Mutating a nanobody against a DUF2007 domain-containing protein

Our starting design is a 125-residue nanobody with no settled way of sitting on its target, a DUF2007 domain-containing protein from Caproiciproducens galactitolivorans. Every structure and outcome here is computed, so treat each as plausible but untested by experiment.

The target sequence, possibly one domain of the protein: MEPWSRSEVYVGYSNSTFQDICSLFEVNKIAYDYHVENQFSGMGRMQDRMAVTRENPDFENLYTIYVAKPDLKQAKRILEQANIQ

The starting binder: EVQLLESGGGLVQPGGSLRLSCAASGRTDSINLIGWFRQAPGKGREFVATILRNTGRTYYGDSVKGRFTISRDNSKNTAYLQMNSLRAEDTAVYYCAAIELRFGSGGGPSPKVYWGQGTQVTVSS

Structure prediction before any mutation:
């Protein structure tokens, strides 16, 4: 999906919420892409990254989900009906 | 792999109720969503309801919202669909579906969908 033809529909740190949204879009046949950014990957030694991850597990990964711009309103409605922020 | 077994269908009068069950067996630890679809004669398959594994949240098709309730028993890997205030237009074969998501780097996930064989629900006087 081309970056200029898509919109962000979710940005957050919860892997569980991320997976649930992907599943909702699959069942509703909404085309989507995702990006996962490891927030700690640029830190120094591997042992330091592992320690930071252990101390800050809720912030290790930032999840972004994109949908095609024409689908944005429908995608947001699906999330609202499922009470997903 | 994963197998889905539906039960609970049958014949019921308008205004009546039925409870469908979908028992998942096999490698169920990777299933992210269990849901129900239906197909009436001469029509395409319609989404009915789903329950999400991780948050437990539910989502319903507009035609059944307020009348149908999906729930699950995690200890039994079983999802239930309580159908109340049934109408003639609810007559259909009801299919259980389960979605396994597999994420790769780059594009979107590679989903695998498992279907049950279906259970007939008939609403007639």
């Amino acid at each position: 999906m081309e970056p200029w033809s898509r919109s962000e529909v979710y940005v957050g740190y919860s892997n569980s919420t991320f997976q649930d949204i992907c599943s909702l879009f699959e069942v509703n046949k909404i085309a989507y892409d995702y990006h996962v950014e490891n927030q700690f990957s640029g830190m120094g030694r591997m042992q330091d990254r592992m320690a930071v991850t252990r101390e800050n597990p809720d912030f290790e990964n930032l999840y972004t989900i994109y949908v095609a711009k024409p689908d944005l309103k429908q995608a947001k409605r699906i999330l609202e009906q499922a009470n997903i922020q | 792999e994963v197998q889905l077994l539906e039960s609970g269908g049958g014949l019921v009068q308008p205004g009546g109720s039925l409870r469908l069950s979908c028992a998942a067996s096999g490698r169920t630890d990777s299933i992210n969503l269990i849901g129900w679809f239906r197909q009436a004669p001469g029509k395409g398959r319609e989404f009915v309801a789903t329950i999400l594994r991780n948050t437990g949240r539910t989502y319903y098709g507009d035609s059944v919202k307020g009348r149908f309730t999906i729930s699950r028993d995690n200890s039994k890997n079983t999802a239930y669909l309580q159908m109340n205030s049934l109408r003639a237009e609810d007559t259909a074969v009801y299919y259980c579906a389960a979605i396994e998501l597999r994420f790769g780097s780059g594009g979107g996930p590679s989903p695998k969908v498992y279907w049950g064989q279906g259970t007939q629900v008939t609403v007639s006087s």

Numbering runs sequentially along each chain and follows no antibody scheme. All mutations are in the binder, and each variant is made from, and compared with, the best design so far, the incumbent.

Can you tell me whether Arg57→Lys/Thr58→Val should weaken or strengthen the binder's grip? Prediction: Neither, the modelled grip is essentially unchanged. These CDR2 mutations are conservative, keeping a positive charge at 57 and a branched side chain at 58. Neither design has a reliable placement, and the start remains the incumbent.

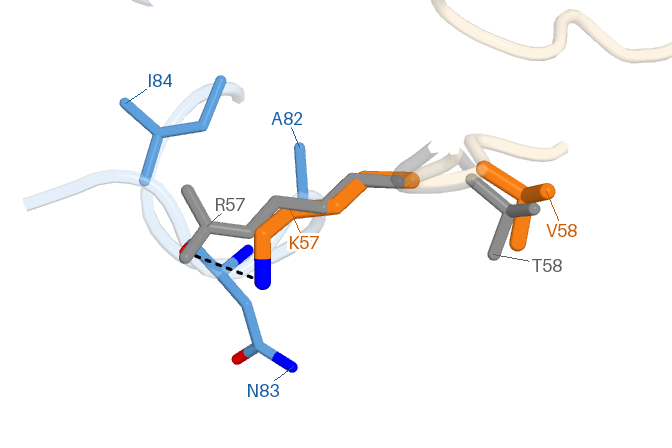
Arg57→Lys/Thr58→Val, with old side chains in gray, new ones in orange and target residues Ala82, Asn83 and Ile84 in blue. Each close-up shows one of several predicted models, with close polar atoms joined by dashes; some don't hold up in repeat predictions, and the text doesn't count them.

Is Thr58→Leu/Pro109→Ile likely to make the binder stickier? Prediction: No, likely unchanged. CDR2 and CDR3 each gain hydrophobic bulk, but the binder still finds no definite position, so we keep neither mutation.

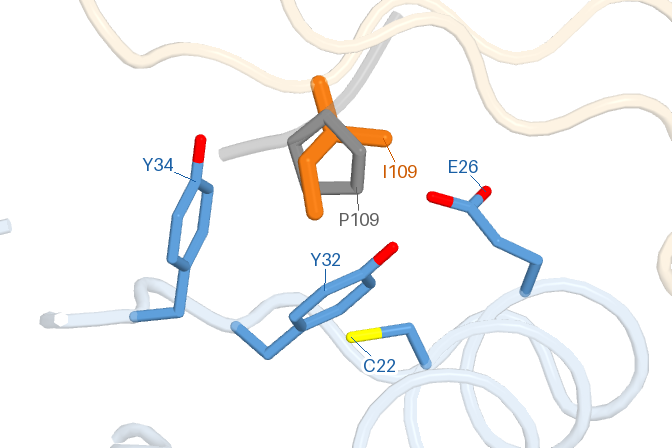
Pro109→Ile with target residues Cys22, Glu26, Tyr32 and Tyr34.

Is the interaction likely to be reinforced by Phe103→Leu/Gly104→Val? Prediction: No, likely undermined. CDR3 gives up an aromatic ring and a flexible glycine. Either could matter, but there are no dependable contacts to consult. The incumbent stays.

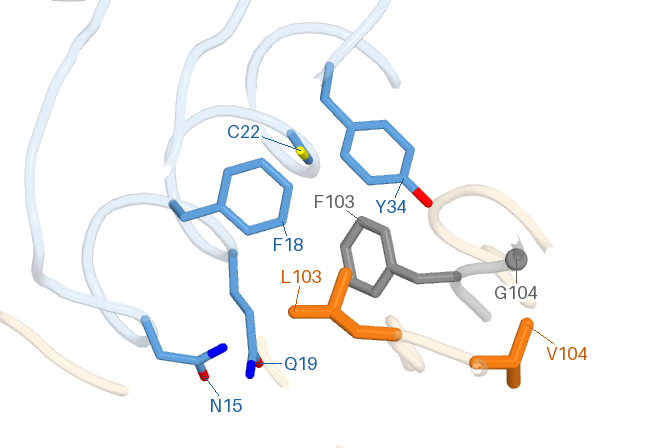
Phe103→Leu/Gly104→Val with target residues Phe18, Gln19, Cys22 and Tyr34.

Would you expect Thr55→Asn/Arg57→Gly to loosen or tighten the grip? Prediction: Neither, the computed grip is about the same. CDR2 swaps one polar side chain for another and sheds a charge, while the docking remains uncertain. We continue from the start.

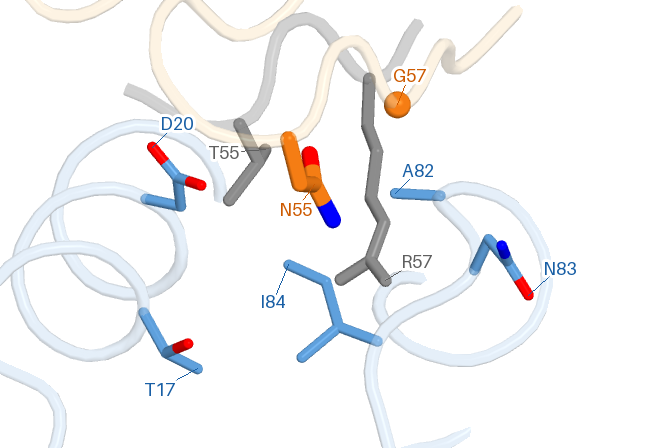
Thr55→Asn/Arg57→Gly with target residues Thr17, Asp20 and Ala82 to Ile84.

Is Gly108→Arg likely to give a stickier binder? Prediction: Yes, likely stickier. The nanobody now takes a defined position, with Arg108 in CDR3 forming a salt bridge to the target's Glu26 and resting against its Tyr32. Arginine offers both a positive tip for the acid and a long stem for the ring, which may anchor the loop. This variant becomes the incumbent.

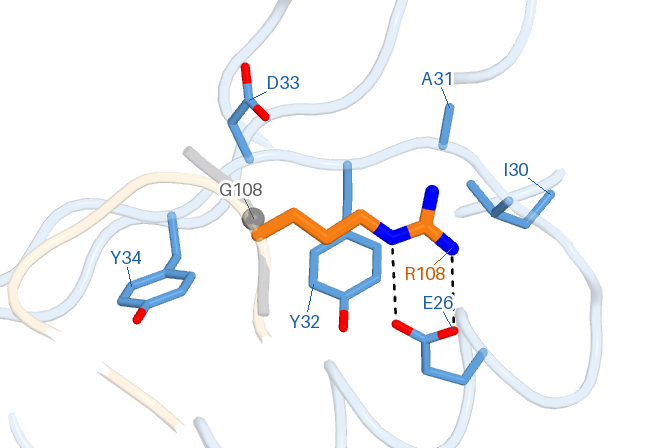
Gly108→Arg with target residues Glu26 and Ile30 to Tyr34.

Should we expect Asn32→Phe to reinforce the interaction? Prediction: No, it is likely undermined severely. The binder's Asn32, in CDR1, hydrogen-bonds to the target's Gln19. Phenylalanine is bulkier and cannot make that bond, which may be why the variant has no dependable placement. We keep asparagine.

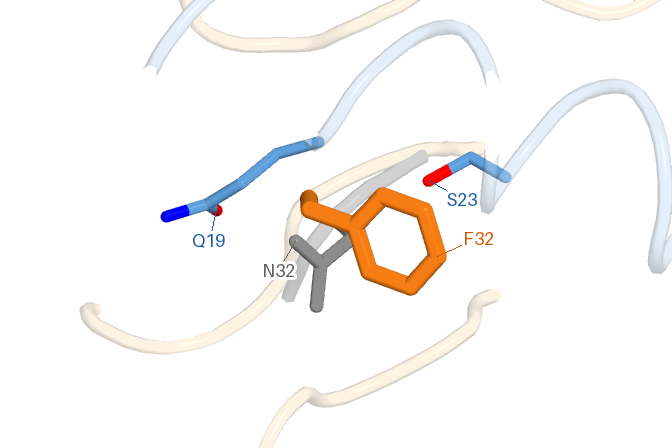
Asn32→Phe laid onto the incumbent's pose, with target residues Gln19 and Ser23.

Can you say whether Ile99→Leu/Pro109→Ala should weaken or strengthen the grip? Prediction: It strengthens the modelled grip greatly. In CDR3, Ile99 only grazes the target's Val27, whereas Leu99 lies against Ser23 and Glu26 on the same target helix. Pro109 presses on the target's Tyr32 and Tyr34, while Ala109 just brushes these and Glu26. CDR2 rearranges too, as the target's Asp20 exchanges hydrogen bonds with binder Asn54 and Thr55 for a salt bridge with binder Arg57.

Leucine's shape may fit the helix better, and removing proline may relax the loop, but we cannot divide the credit. Both mutations enter the incumbent.

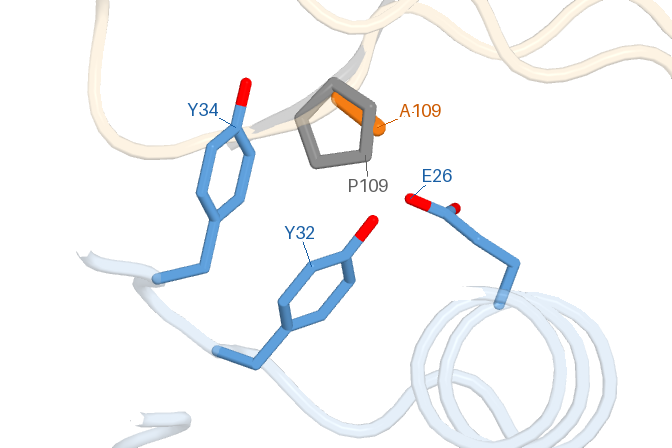
Pro109→Ala with target residues Glu26, Tyr32 and Tyr34.

Is the binder likely to be stickier with Leu52→Gly/Phe103→Leu? Prediction: No, likely far less sticky. Leu52 in CDR2 covers the target's Asp20 and Leu24, but glycine hardly reaches Asp20. Leu103 keeps the ring's target partners Phe18, Gln19 and Tyr34 but misses Cys22. Binder Leu33 also leaves target Val27, although binder Ala109 settles onto target Tyr32. Lost nonpolar packing is a plausible cause, and both mutations are dropped.

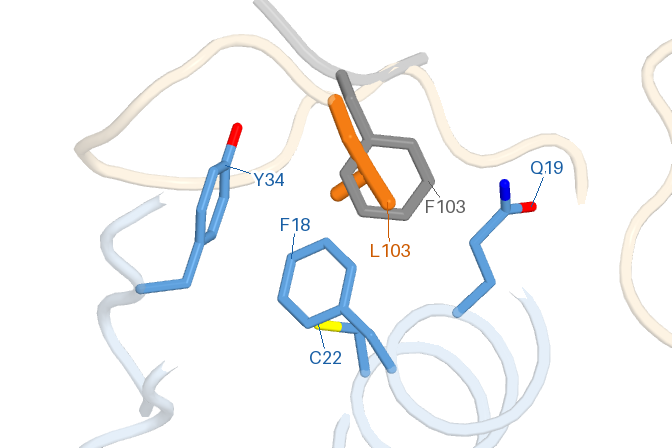
Phe103→Leu with target residues Phe18, Gln19, Cys22 and Tyr34.

Is Arg108→Ile likely to reinforce the interaction? Prediction: No, it is likely undermined. In this incumbent's model, Arg108 only skims the target's Tyr32, Asp33 and Tyr34, and isoleucine skims the last two, a difference that explains little. Farther away, target Asp20 loses its salt bridge to binder Arg57 and regains hydrogen bonds with binder Asn54 and Thr55. That shift, or the loss of positive charge near the target's acids, may be responsible. Arginine stays.

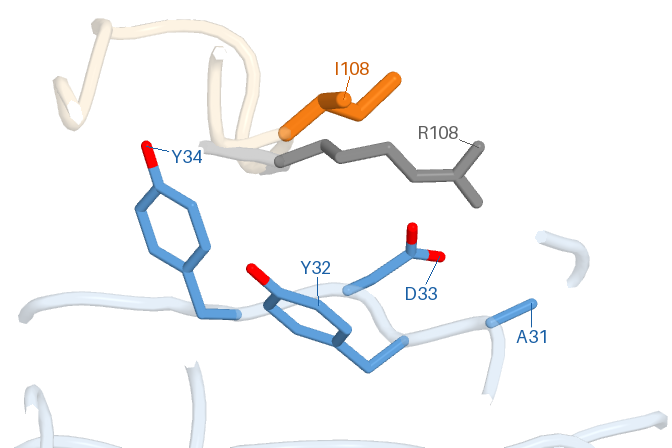
Arg108→Ile with target residues Ala31 to Tyr34.

Which way should Leu33→His/Leu52→Lys move the grip? Prediction: It weakens the computed grip sharply. Leu33 in CDR1 rests on the target's Ser23 and Val27, and Leu52 in CDR2 on its Asp20 and Leu24. With polar and charged replacements, no clear binding position survives, suggesting that this helix face prefers a nonpolar covering. Both leucines remain.

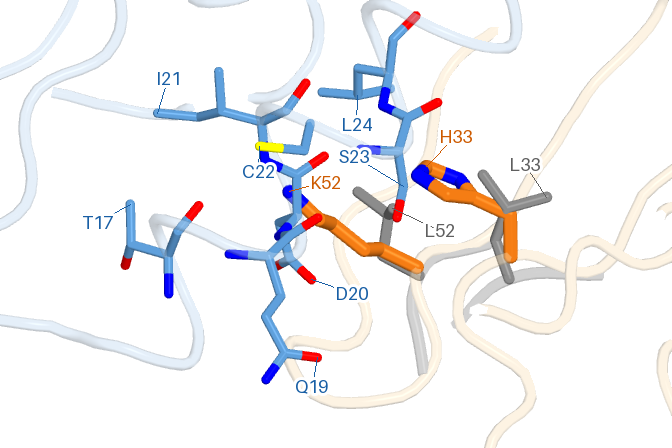
Leu33→His/Leu52→Lys laid onto the incumbent's pose, with target residues Thr17 and Gln19 to Leu24.

Is Ala109→Ser/Pro111→Asn likely to add stickiness? Prediction: No, the binder is likely much less sticky. In CDR3, Ser109 replaces alanine's light contacts with hydrogen bonds to the target's Glu26 and Tyr32. Asn111 keeps proline's packing against that Glu26 and also hydrogen-bonds to it, while binder Tyr59 parts from target Ala82. These contacts do not explain the result. Perhaps the new bonds fail to repay the cost of shedding water, or Pro111 braces the loop. The incumbent stands.

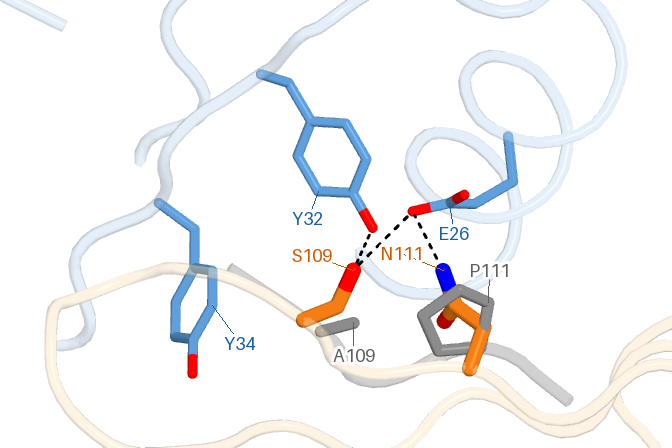
Ala109→Ser/Pro111→Asn with target residues Glu26, Tyr32 and Tyr34.

Is the interaction likely to be reinforced by Leu99→Glu? Prediction: No, likely undermined badly. Leu99 sits against the target's Ser23 and Glu26, so glutamate would put one negative charge beside another. Repulsion and lost packing could explain why the variant no longer docks convincingly. Leucine is retained.

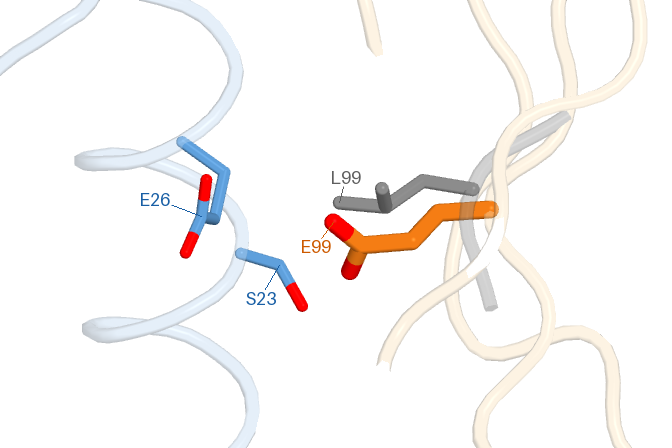
Leu99→Glu laid onto the incumbent's pose, with target residues Ser23 and Glu26.

Do you expect Asn54→Arg to weaken or strengthen the grip? Prediction: It strengthens the modelled grip. Asn54 in CDR2 lightly touches the target's Ser16, Gln19 and Asp20, and arginine is just as light on its Asn15, Ser16 and Gln19. Binder Tyr59 loses its packing with target Ala82. Nothing here clearly accounts for the gain, though longer-range attraction to target Asp20 is possible. Arg54 joins the incumbent.

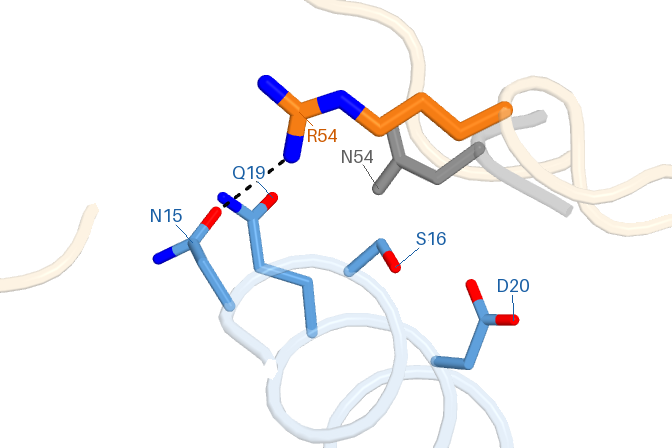
Asn54→Arg with target residues Asn15, Ser16, Gln19 and Asp20.

Is Thr58→Ala/Gly106→Val likely to make the binder stickier? Prediction: No, likely far less sticky. Binder position 58 grazes the target's Gln81 and Ala82 either way. In CDR3, Gly106 brushes target Tyr34, whereas valine leans on target His35. Binder Arg54 and Thr55 gain contacts, but Arg57 loses its salt bridge to target Asp20. That loss or a strained CDR3 may be the cost, though neither mutation is tested alone. We discard both.

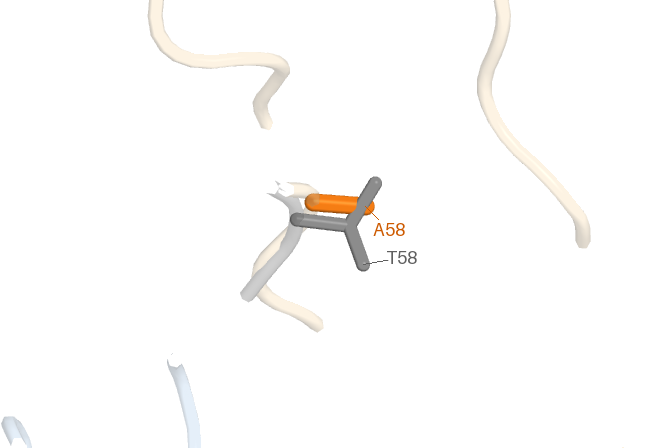
Thr58→Ala, with no target residue near enough to draw.

Should Arg54→Met/Phe103→Ile reinforce the interaction? Prediction: No, it is likely undermined greatly. Met54 sits more closely on the target's Ser16 but lacks arginine's charge. Ile103 holds the target's Phe18 and Tyr34 while losing its Gln19 and Cys22, and binder Ala109 loses a backbone hydrogen bond to target Tyr32. Isoleucine seems unable to span this patch as the ring does, although the lost charge may matter too. Neither mutation is kept.

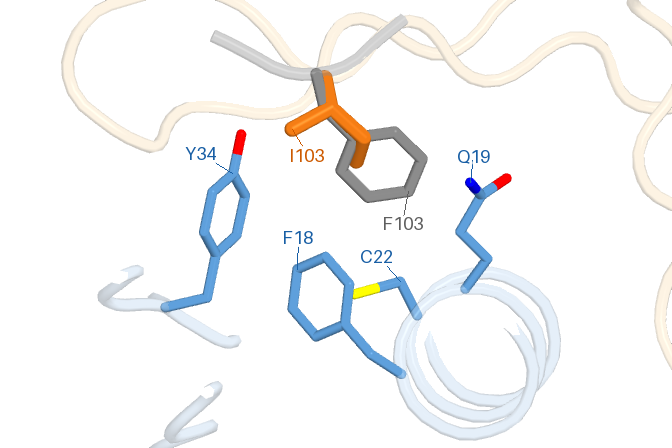
Phe103→Ile with target residues Phe18, Gln19, Cys22 and Tyr34.

Can you tell me whether Arg102→Glu should loosen or tighten the grip? Prediction: Neither, the computed grip is essentially unchanged. Neither side chain at this CDR3 position makes lasting contact with the target, which probably explains why even a charge reversal is tolerated. The incumbent holds.

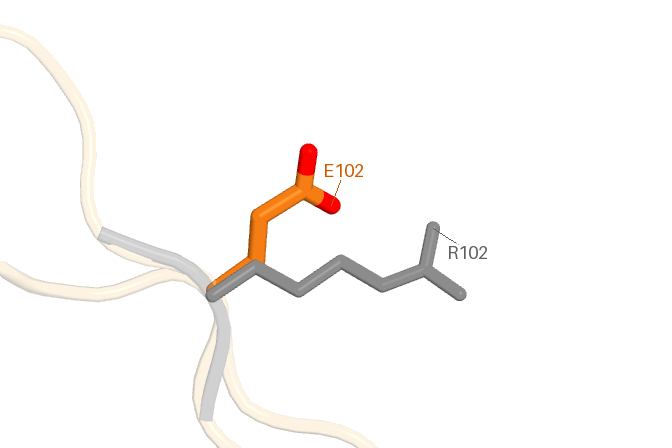
Arg102→Glu, with no target residue close enough to show.

Is Ser110→Arg likely to give a stickier binder? Prediction: No, likely unchanged. This CDR3 position has no steady target partner before or after, so extra positive charge apparently does little here. Serine stays.

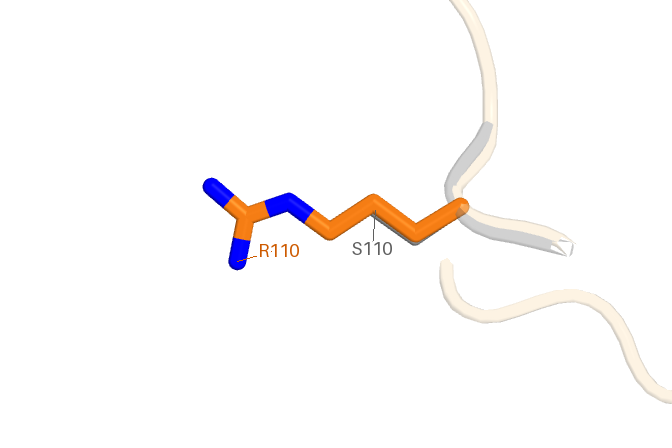
Ser110→Arg, with no target residue within drawing range.

The best design overall carries Asn54→Arg/Ile99→Leu/Gly108→Arg/Pro109→Ala. It has a confidently modelled interface and is predicted to bind far better than the start.

Its sequence: EVQLLESGGGLVQPGGSLRLSCAASGRTDSINLIGWFRQAPGKGREFVATILRRTGRTYYGDSVKGRFTISRDNSKNTAYLQMNSLRAEDTAVYYCAALELRFGSGGRASPKVYWGQGTQVTVSS

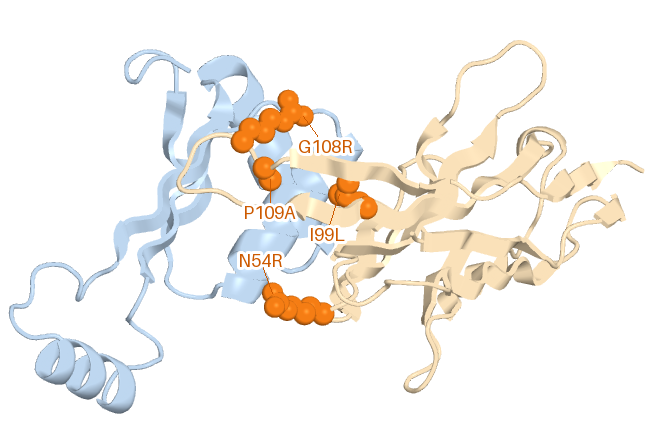
The whole final complex, with the target pale blue, the binder pale orange and side chains that differ from the start as orange spheres.

What, then, does this target want from a binder? The predictions favor nonpolar side chains along the target helix from Asp20 to Val27, supplied by binder Leu33, Phe47, Leu52, Leu99, Leu101 and Pro111. They also appear to favor an aromatic ring at binder position 103, spanning the target's Phe18, Gln19, Cys22 and Tyr34, though that ring is never replaced on its own.

Around this core, they favor matched polar partners. Binder Arg108, Arg57 and Asp62 form salt bridges with target Glu26, Asp20 and Arg77 respectively, and binder Asn32, Thr55 and Tyr59 hydrogen-bond to target Gln19, Asp20 and Asn28. Arginine is also preferred over asparagine at binder position 54. Small residues at binder positions 104, 107 and 109 make backbone hydrogen bonds with the target's Tyr34 and Tyr32.

The predictions argue against an acid at binder position 99, a bulky ring at 32 and isoleucine at 108. Less certainly, since the mutations come in pairs, they disfavor shrinking the nonpolar core, making it polar, or putting valine in place of the binder's Gly104 or Gly106. Extra hydrogen bonds are no guarantee of better predicted binding, and changing the charge at binder positions 102 and 110 makes little difference.